Engineer: The binder covers a largely helical surface of a SKP1-like protein, where hydrophobic patches lie among charged side chains.

The target sequence is: MAASTSATKVKLKSSDDEMFEVDEAVAHESQTIKNMIEDTGVDAPIPLPNVSSKILAKVIEYCRYHVDAAKTTDDKPAVGEEDVKTWDAEFVKVEQSVLFDLILAANYLNIKNLLDLTCQTVADMIKGKTPEEIRKTFNIKNDFTPEEEEDVRRENQWAFE

The starting minibinder is: QKRSKKREVEERISIMSENFRDILKRLKKMVGGDDDDEIFFLVIIWLRSMFRKRVEELREELQ

A model of the two together, with the target as the first chain:
């Protein structure tokens, strides 16, 4: 068999059954995917039932950029730290629904830097704002009844400790 | 089968729920620490609203 072995590709299948093919180095940015590769190999697609194709495309974009940025030439990274910060800032200029999906995906896929970036983005959105301003920013005026809000408070009291 | 699809959706919901605690812990650290619990509560409200919308979408897509 005279097959090329210069690069290993990993096939990822989104929740809506779209297929993505990425270099193994890009897939390894996710500890969850890395563990799945170790368990089942790369011959079959790795299903990601909690990540839509729209969000998986963005996750792959993030991971690919960071893999490339970290590559060294003469013991120096290809992209400087400030340029990476600028790229990250532009990456998270997205709609709130996309930001929420990225937070979930980053946590599910165990991509620590992406999770930290997206959570910091939420923190930045509320910085210096009053509770009334935050309700407007997130448009949460009528999503829950007052009774439902009290249920949410009770159920999540552990988070305030 | 319909039962198999239902189990898949419930598993996806369960995974989102299990990871929610980790997300809240990371967000708490970044949002403002211990001094402003009302601010953090509103972040929790936003997250729970988005979570409910995703659960509704998952169940609707399998109808």
């Amino acid at each position: 068999m005279a097959a090329s072995t210069s690069a290993t590709k990993v096939k990822l299948k989104s929740s809506d059954d779209e297929m993505f093919e990425v270099d193994e180095a890009v897939a390894h940015e996710s500890q969850t995917i890395k563990n799945m590769i170790e368990d089942t190999g790369v011959d079959a697609p790795i299903p990601l039932p909690n990540v839509s194709s729209k969000i998986l495309a963005k996750v792959i974009e993030y991971c690919r950029y960071h893999v490339d940025a970290a590559k060294t030439t003469d013991d120096k990274p290809a992209v400087g730290e400030e340029d990476v910060k600028t790229w990250d800032a532009e990456f998270v200029k997205v709609e709130q629904s996309v930001l929420f999906d990225l937070i979930l995906a980053a946590n599910y896929l165990n991509i620590k830097n992406l999770l930290d970036l997206t959570c910091q983005t939420v923190a930045d959105m509320i910085k210096g704002k009053t509770p009334e301003e935050i309700r407007k920013t997130f448009n949460i005026k009528n999503d829950f009844t007052p009774e439902e809000e009290e249920d949410v408070r009770r159920e999540n009291q552990w988070a305030f400790e | 089968q319909k039962r198999s699809k239902k189990r898949e959706v419930e598993e996806r919901i369960s995974i989102m729920s299990e990871n929610f605690r980790d997300i809240l812990k990371r967000l708490k650290k970044m949002v403002g620490g211990d001094d402003d619990d009302e601010i953090f509560f509103l972040v929790i409200i936003w997250l729970r609203s988005m979570f409910r919308k995703r659960v509704e979408e998952l169940r609707e897509e399998l109808q």

How do they fit together?

Analyst: The structures and binding effects here are all computed, not measured. The binder's first helix runs from target Pro49 past Asn107 to Cys119. Its second lies against target Phe100, Ile134 and Phe144. Each variant is compared with the parent, the best design so far. Replacements are always in the binder, and the residues they contact are the target's.

Engineer: What about Arg12Ile/Arg21Lys/Leu27Ile? In the first helix, Arg12 hydrogen-bonds to the Pro49 backbone, Arg21 rests on Trp158, and Leu27 meets Cys119 and Val122.

Analyst: The variant is predicted to bind worse. All three positions keep their neighbors, but Ile12 has no side-chain donor for the hydrogen bond, which may contribute.

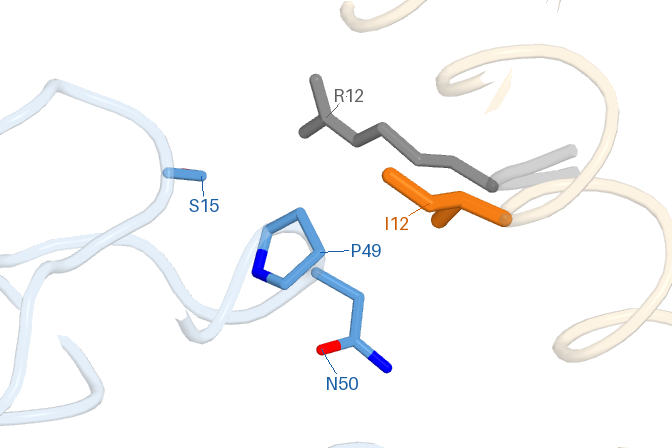
Arg12Ile near target Pro49 and Asn50, with the old side chain gray, the new one orange and target residues blue. Here and below, any dashes link polar atoms that lie close in one sampled model; the description keeps to bonds found in a majority of the models.

Engineer: And Asp22Gly/Met50Glu/Phe51Ala? Asp22 only grazes Asn107. In the second helix, Met50 touches Ser97 and Phe100, while Phe51 brushes Phe100.

Analyst: Predicted binding is about the same. Glu50 still reaches Phe100, and the other two positions probably had little to lose.

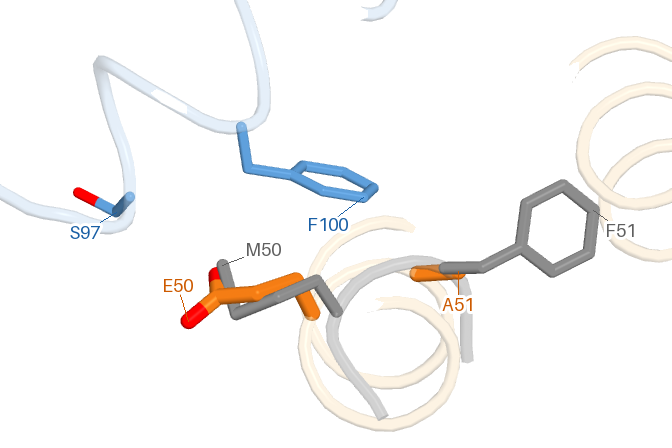
Met50Glu and Phe51Ala beside target Ser97 and Phe100.

Engineer: Take Arg12Met/Arg21Met/Arg26Gln/Val31Arg. Arg12 and Arg21 sit as before, Arg26 forms a salt bridge with Asp116, and Val31 lies against Ala123 and Ile126.

Analyst: That is a predicted loss. Met12 drops the Pro49 bond, Gln26 reduces the salt bridge to a hydrogen bond, and Arg31 leaves valine's patch. A long, charged side chain may suit that nonpolar spot poorly.

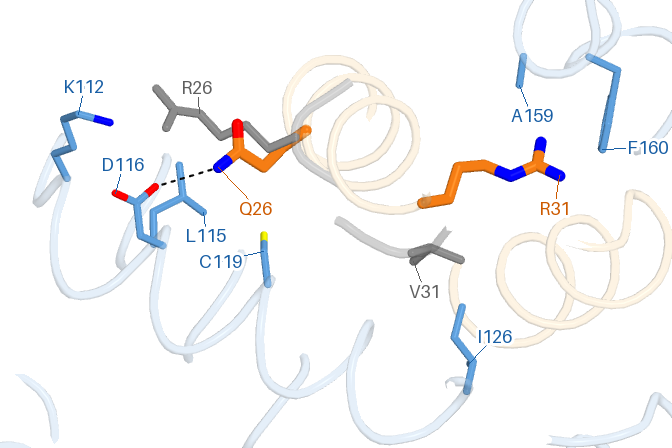
Arg26Gln and Val31Arg with target Asp116, Cys119 and Ile126.

Engineer: How does Asp22Gln/Lys28Arg/Leu47Met fare? Asp22 hardly reaches Asn107, Lys28 hydrogen-bonds to the Ala159 backbone, and Leu47 contacts Phe100.

Analyst: It is favored by the calculation and becomes the parent. The longer Gln22 hydrogen-bonds to Asn107, Met47 stays on Phe100, and binder Phe20 joins it there, although Arg28 loses the Ala159 bond. The glutamine bond and fuller cover of Phe100 are plausible reasons, neither isolated.

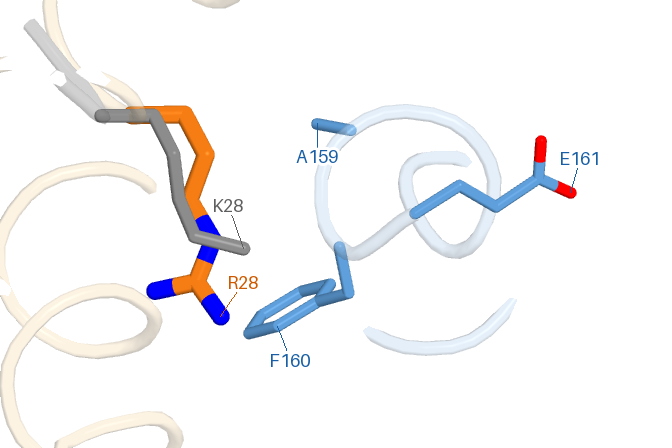
Lys28Arg near target Ala159, Phe160 and Glu161.

Engineer: What of Ile15Thr/Asn19Asp/Met30Ile? Ile15 and Asn19 touch Tyr108, Asn19 also bonds to Asn107, and Met30 meets Cys119 and Gln120.

Analyst: The model sees little difference. Thr15 and Asp19 preserve those contacts, and Ile30 keeps Cys119. Aspartate can accept a hydrogen bond as asparagine does, which may explain the tolerance.

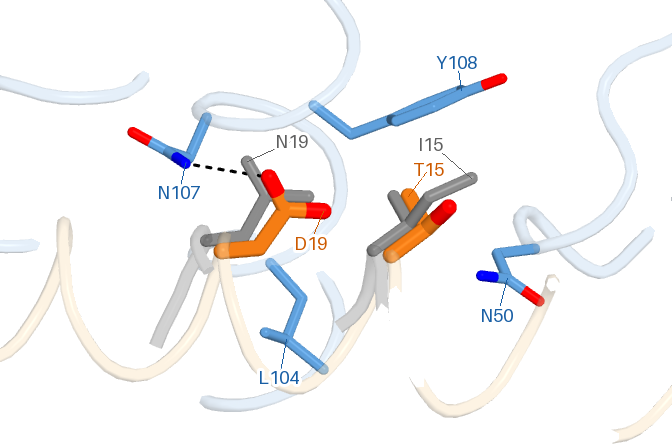
Asn19Asp and Ile15Thr by target Asn107 and Tyr108.

Engineer: Consider Arg21Lys/Leu24Ile/Met50Ile. Arg21 and Leu24 lean on Trp158, and Met50 on Ser97 and Phe100.

Analyst: Predicted binding is essentially unchanged. Lys21 and Ile24 retain Trp158, and Ile50 retains Phe100. Similar carbon surfaces seem to serve these rings equally well.

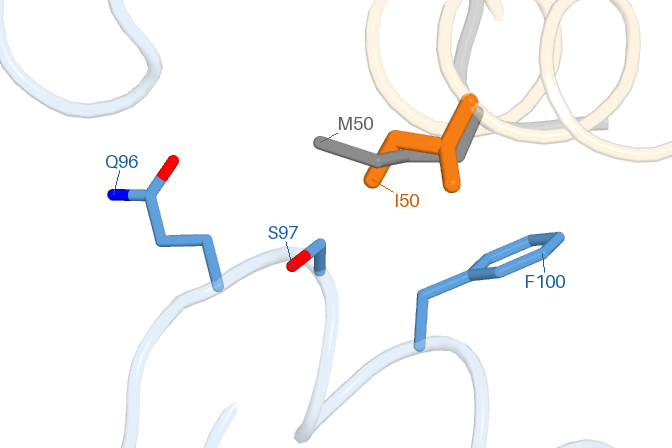
Met50Ile beside target Gln96, Ser97 and Phe100.

Engineer: And Arg26Asn/Phe41Leu/Ser49Arg? Arg26 pairs with Asp116. In the second helix, Phe41 contacts Glu149, Val152 and Arg153, and Ser49 hydrogen-bonds to Asp143.

Analyst: It is about as likely to bind, by the model. Leu41 covers the same patch plus Phe144 and Phe160. Arg49 gains salt bridges to Asp143 and Glu148 while Asn26 gives one up, so the effects may cancel.

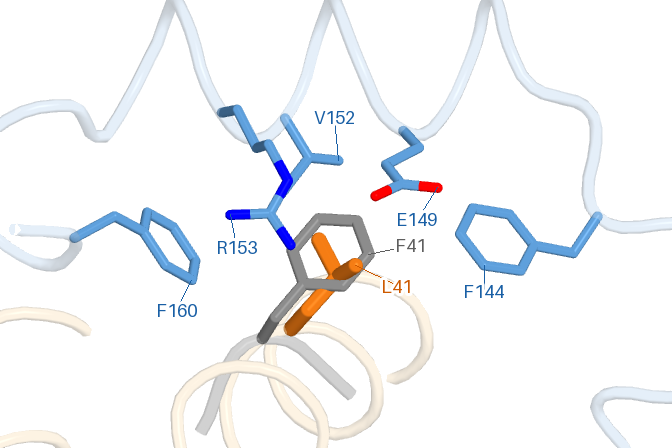
Phe41Leu among target Phe144, Val152, Arg153 and Phe160.

Engineer: What happens with Ile15Thr/Asp35Val/Ser49Arg/Met50Glu? Ile15 touches Tyr108, Asp35 in the loop has no lasting contact, Ser49 bonds to Asp143, and Met50 meets Ser97 and Phe100.

Analyst: This is a predicted gain, and all four carry forward into the new parent. Val35 reaches Ile126 and Lys127, Arg49 bridges Asp143 and Glu148, and Thr15 and Glu50 keep their partners. Binder Arg28 also bonds to the Ala159 backbone. Added nonpolar contact and complementary charge, this time with binder Arg26 intact, may work together.

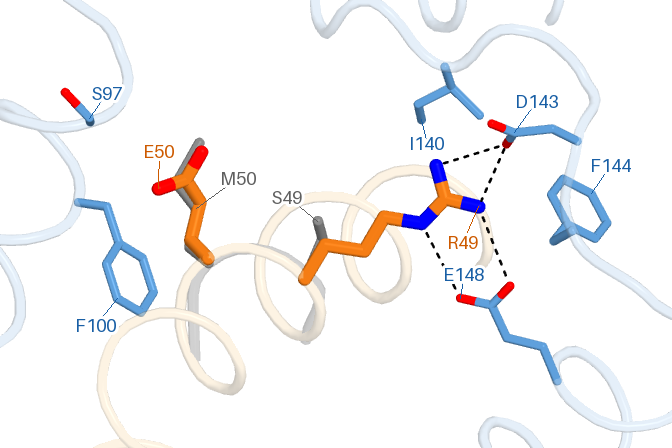
Ser49Arg and Met50Glu with target Ser97, Phe100, Asp143 and Glu148.

Engineer: How about Phe20Tyr/Leu24Ile/Met30Phe/Glu50Pro? Phe20 and Glu50 touch Phe100, Leu24 touches Trp158, and Met30 spans Cys119, Gln120 and Ala123.

Analyst: The calculation disfavors it. The ring contacts persist, but Phe30 trades Ala123 for Asp116, and binder Arg26 loses its salt bridge. Proline, lacking a backbone amide hydrogen, may also strain the second helix.

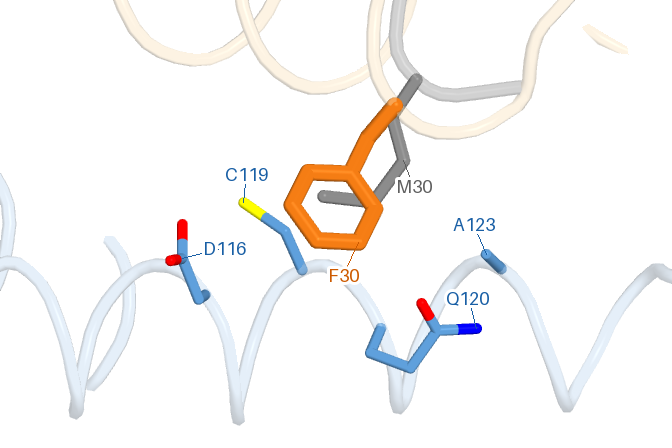
Met30Phe against target Asp116, Cys119, Gln120 and Ala123.

Engineer: Take Arg28Ser/Glu38Lys/Glu50Trp. Arg28 holds Trp158 and the Ala159 backbone, Glu38 rests on Pro131, and Glu50 on Ser97 and Phe100.

Analyst: It is predicted to destabilize the complex. Ser28 and Lys38 make only glancing contact, and Trp50 finds no new partner despite its bulk. Serine is probably too short to do arginine's job.

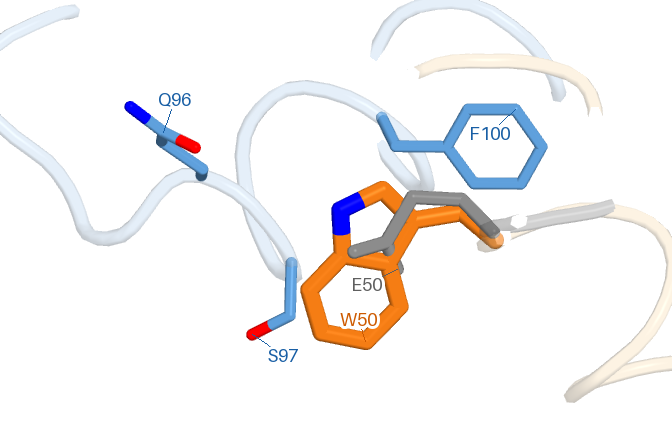
Glu50Trp beside target Gln96, Ser97 and Phe100.

Engineer: What about Phe40His/Arg48Asp/Glu50Ser? Phe40 touches Ala159, Arg48 lies on Val152 and pairs with Glu155, and Glu50 meets Ser97 and Phe100.

Analyst: That gives a large predicted loss. His40 shifts to Phe160, Ser50 keeps only Phe100, and Asp48 loses both partners. Putting negative charge near Glu148, Asp151 and Glu155 is a likely cause, though it is not isolated.

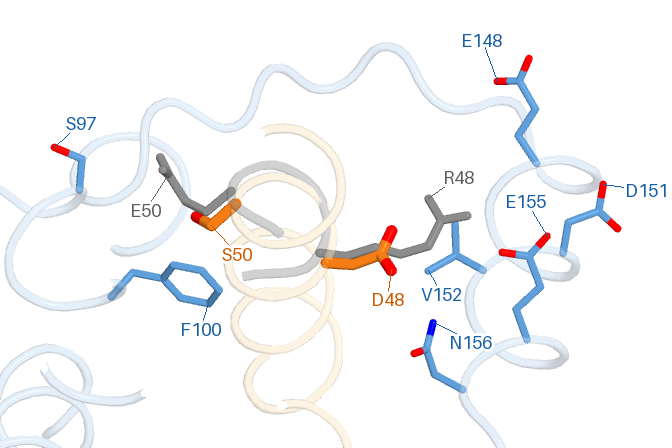
Arg48Asp and Glu50Ser with target Phe100, Val152 and Glu155.

Engineer: And Val31Glu/Glu38Met/Glu50Trp? Val31 now contacts Ala123 and Lys127, Glu38 touches Pro131, and Glu50 touches Ser97 and Phe100.

Analyst: It is far less likely to bind, by the model. Met38 and Trp50 keep those contacts, but Glu31 scarcely reaches Ala123, and binder Asp34 loses its salt bridge to Lys127. As with arginine, charge at position 31 may disrupt a snug nonpolar fit.

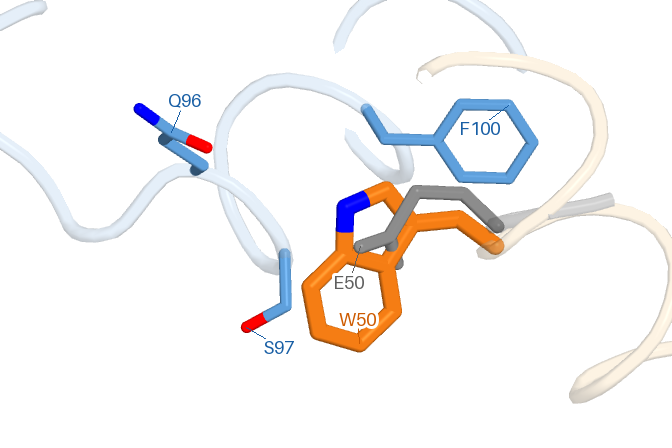
Glu50Trp near target Ser97 and Phe100.

Engineer: Consider Asn19Trp/Ile23Met/Arg28Trp/Arg49His. Asn19 bonds to Asn107, Ile23 nestles against Ile103, Leu104 and Asn107, Arg28 holds Trp158 and Ala159, and Arg49 bridges Asp143 and Glu148.

Analyst: The variant is predicted to bind much worse. Trp19 loses the Asn107 bond, Met23 shifts toward Phe100, and neither Trp28 nor His49 stays in contact. Losing polar anchors on both helices probably adds up.

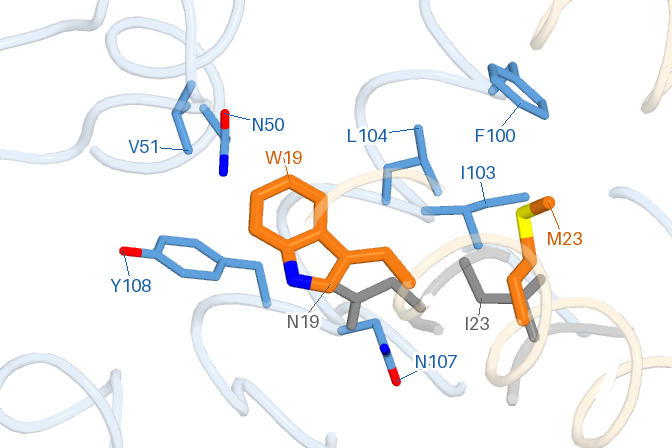
Ile23Met and Asn19Trp by target Ile103, Leu104, Asn107 and Tyr108.

Engineer: How does Asn19Asp/Met30Ile/Phe41Leu/Arg49Glu do? Asn19 bonds to Asn107, Met30 spans Cys119 to Ala123, Phe41 sits among Phe144, Val152 and Phe160, and Arg49 pairs with Asp143 and Glu148.

Analyst: It is disfavored by the calculation. Asp19 keeps its bond, Ile30 loses Ala123, Leu41 loses Phe144 and Glu149, and Glu49 disengages. The first three appeared in neutral variants, so suspicion falls on glutamate facing two acids.

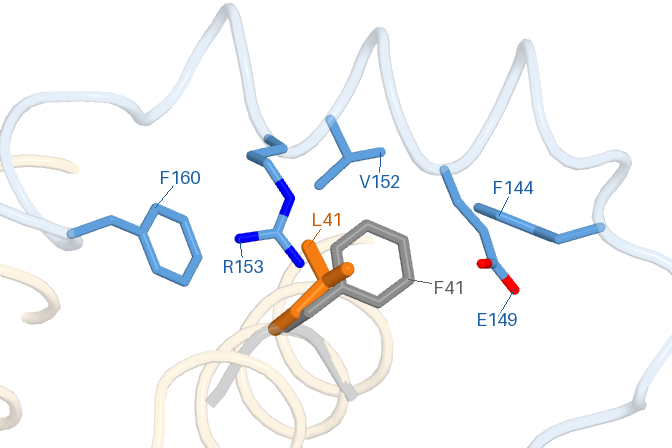
Phe41Leu with target Phe144, Glu149, Val152 and Phe160.

Engineer: What of Asn19Asp/Arg26Thr/Met30Ile/Ile44Val? Asn19 and Met30 sit as just described. Arg26 touches Leu115 and pairs with Asp116, close to Lys112, and Ile44 meets Val152, Asn156 and Phe160.

Analyst: There is no clear predicted change. Asp19 keeps Asn107, Ile30 keeps Cys119 and Gln120, and Val44 keeps only Phe160. Thr26 stays on Leu115, and relief from repulsion by Lys112 may offset the lost salt bridge.

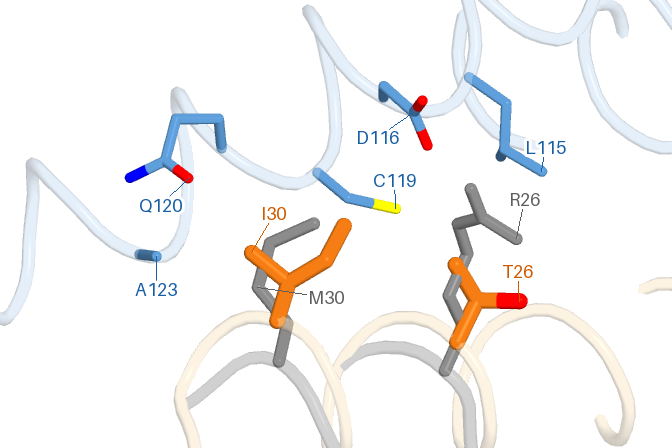
Met30Ile and Arg26Thr along target Leu115, Asp116 and Cys119.

Engineer: And Asn19Asp/Leu24Ala/Met30Ile/Arg49Glu? Asn19 bonds to Asn107, Leu24 rests on Trp158, Met30 lies along Cys119, and Arg49 holds its two acids.

Analyst: The model predicts worse binding. Asp19, Ala24 and Ile30 keep those partners, while Glu49 again has none. The Asn19Asp/Met30Ile pair has now appeared in two neutral variants without Arg49Glu and two losses with it, which points to the charge reversal, though the smaller Ala24 may contribute.

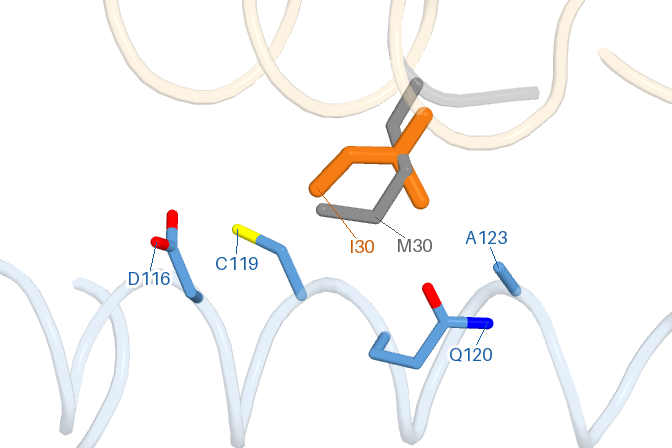
Met30Ile near target Cys119, Gln120 and Ala123.

Engineer: What about Leu27Phe/Val31Ala/Arg54Trp? Leu27 contacts Cys119 and Val122, and Val31 contacts Ala123 and Lys127. Arg54 touches Phe100, bonds to the Ser97 backbone and pairs with Asp101.

Analyst: That is a predicted loss. Phe27 shifts toward Ala123 and Ile126, Ala31 falls out of contact, and Trp54 moves to Asn50 and Leu104. The new aromatic contacts apparently cannot make up for the lost ones.

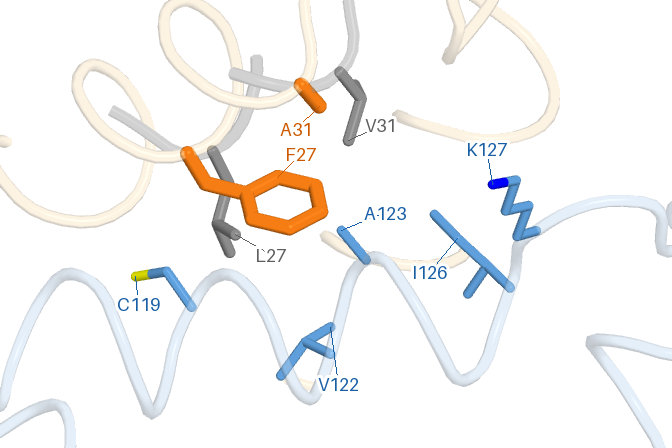
Leu27Phe and Val31Ala with target Cys119, Val122, Ala123 and Ile126.

Engineer: Which design is best overall?

Analyst: The one combining Asp22Gln/Lys28Arg/Leu47Met with Ile15Thr/Asp35Val/Ser49Arg/Met50Glu. It is predicted to bind far better than the start, with a confidently modelled interface.

Its sequence is: QKRSKKREVEERISTMSENFRQILKRLRKMVGGDVDDEIFFLVIIWMRREFRKRVEELREELQ

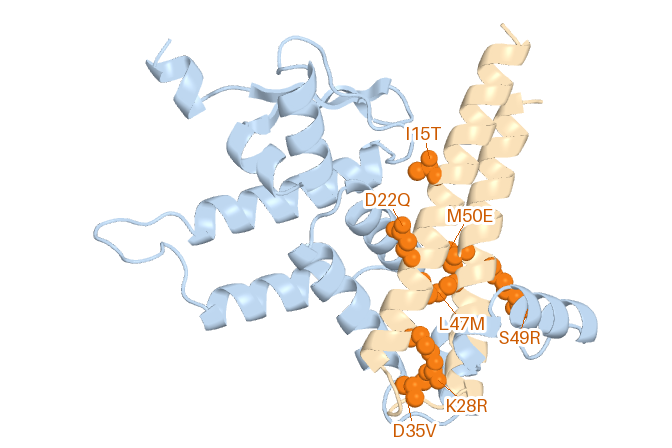
The whole final complex, with the target pale blue, the binder pale orange and side chains that differ from the start as orange spheres.

Engineer: So what does this target want from a binder?

Analyst: The predictions favor a hydrophobic core edged with matched polar groups. Binder Phe20, Ile23, Leu27 and Met47 cover the stretch from target Phe100 to Val122, and valines at 31 and 35 sit beside target Lys127. Binder Ile39, Phe41, Leu42, Ile45 and Trp46 extend the core, though of these only Phe41 was varied.

At the edges, the predictions favor binder arginines at 48 and 49 facing target Asp143, Glu148 and Glu155. They also favor keeping binder Arg12, Arg28 and Arg54 for backbone hydrogen bonds, with polar side chains at 19 and 22 for target Asn107. Binder positions 15, 21 and 26 look more tolerant, and 50 accepts methionine, isoleucine or glutamate.

They argue against acids at binder positions 48 and 49, charge at 31, serine or tryptophan at 28, and proline or tryptophan at 50. Because the replacements came in groups, each preference is an inference.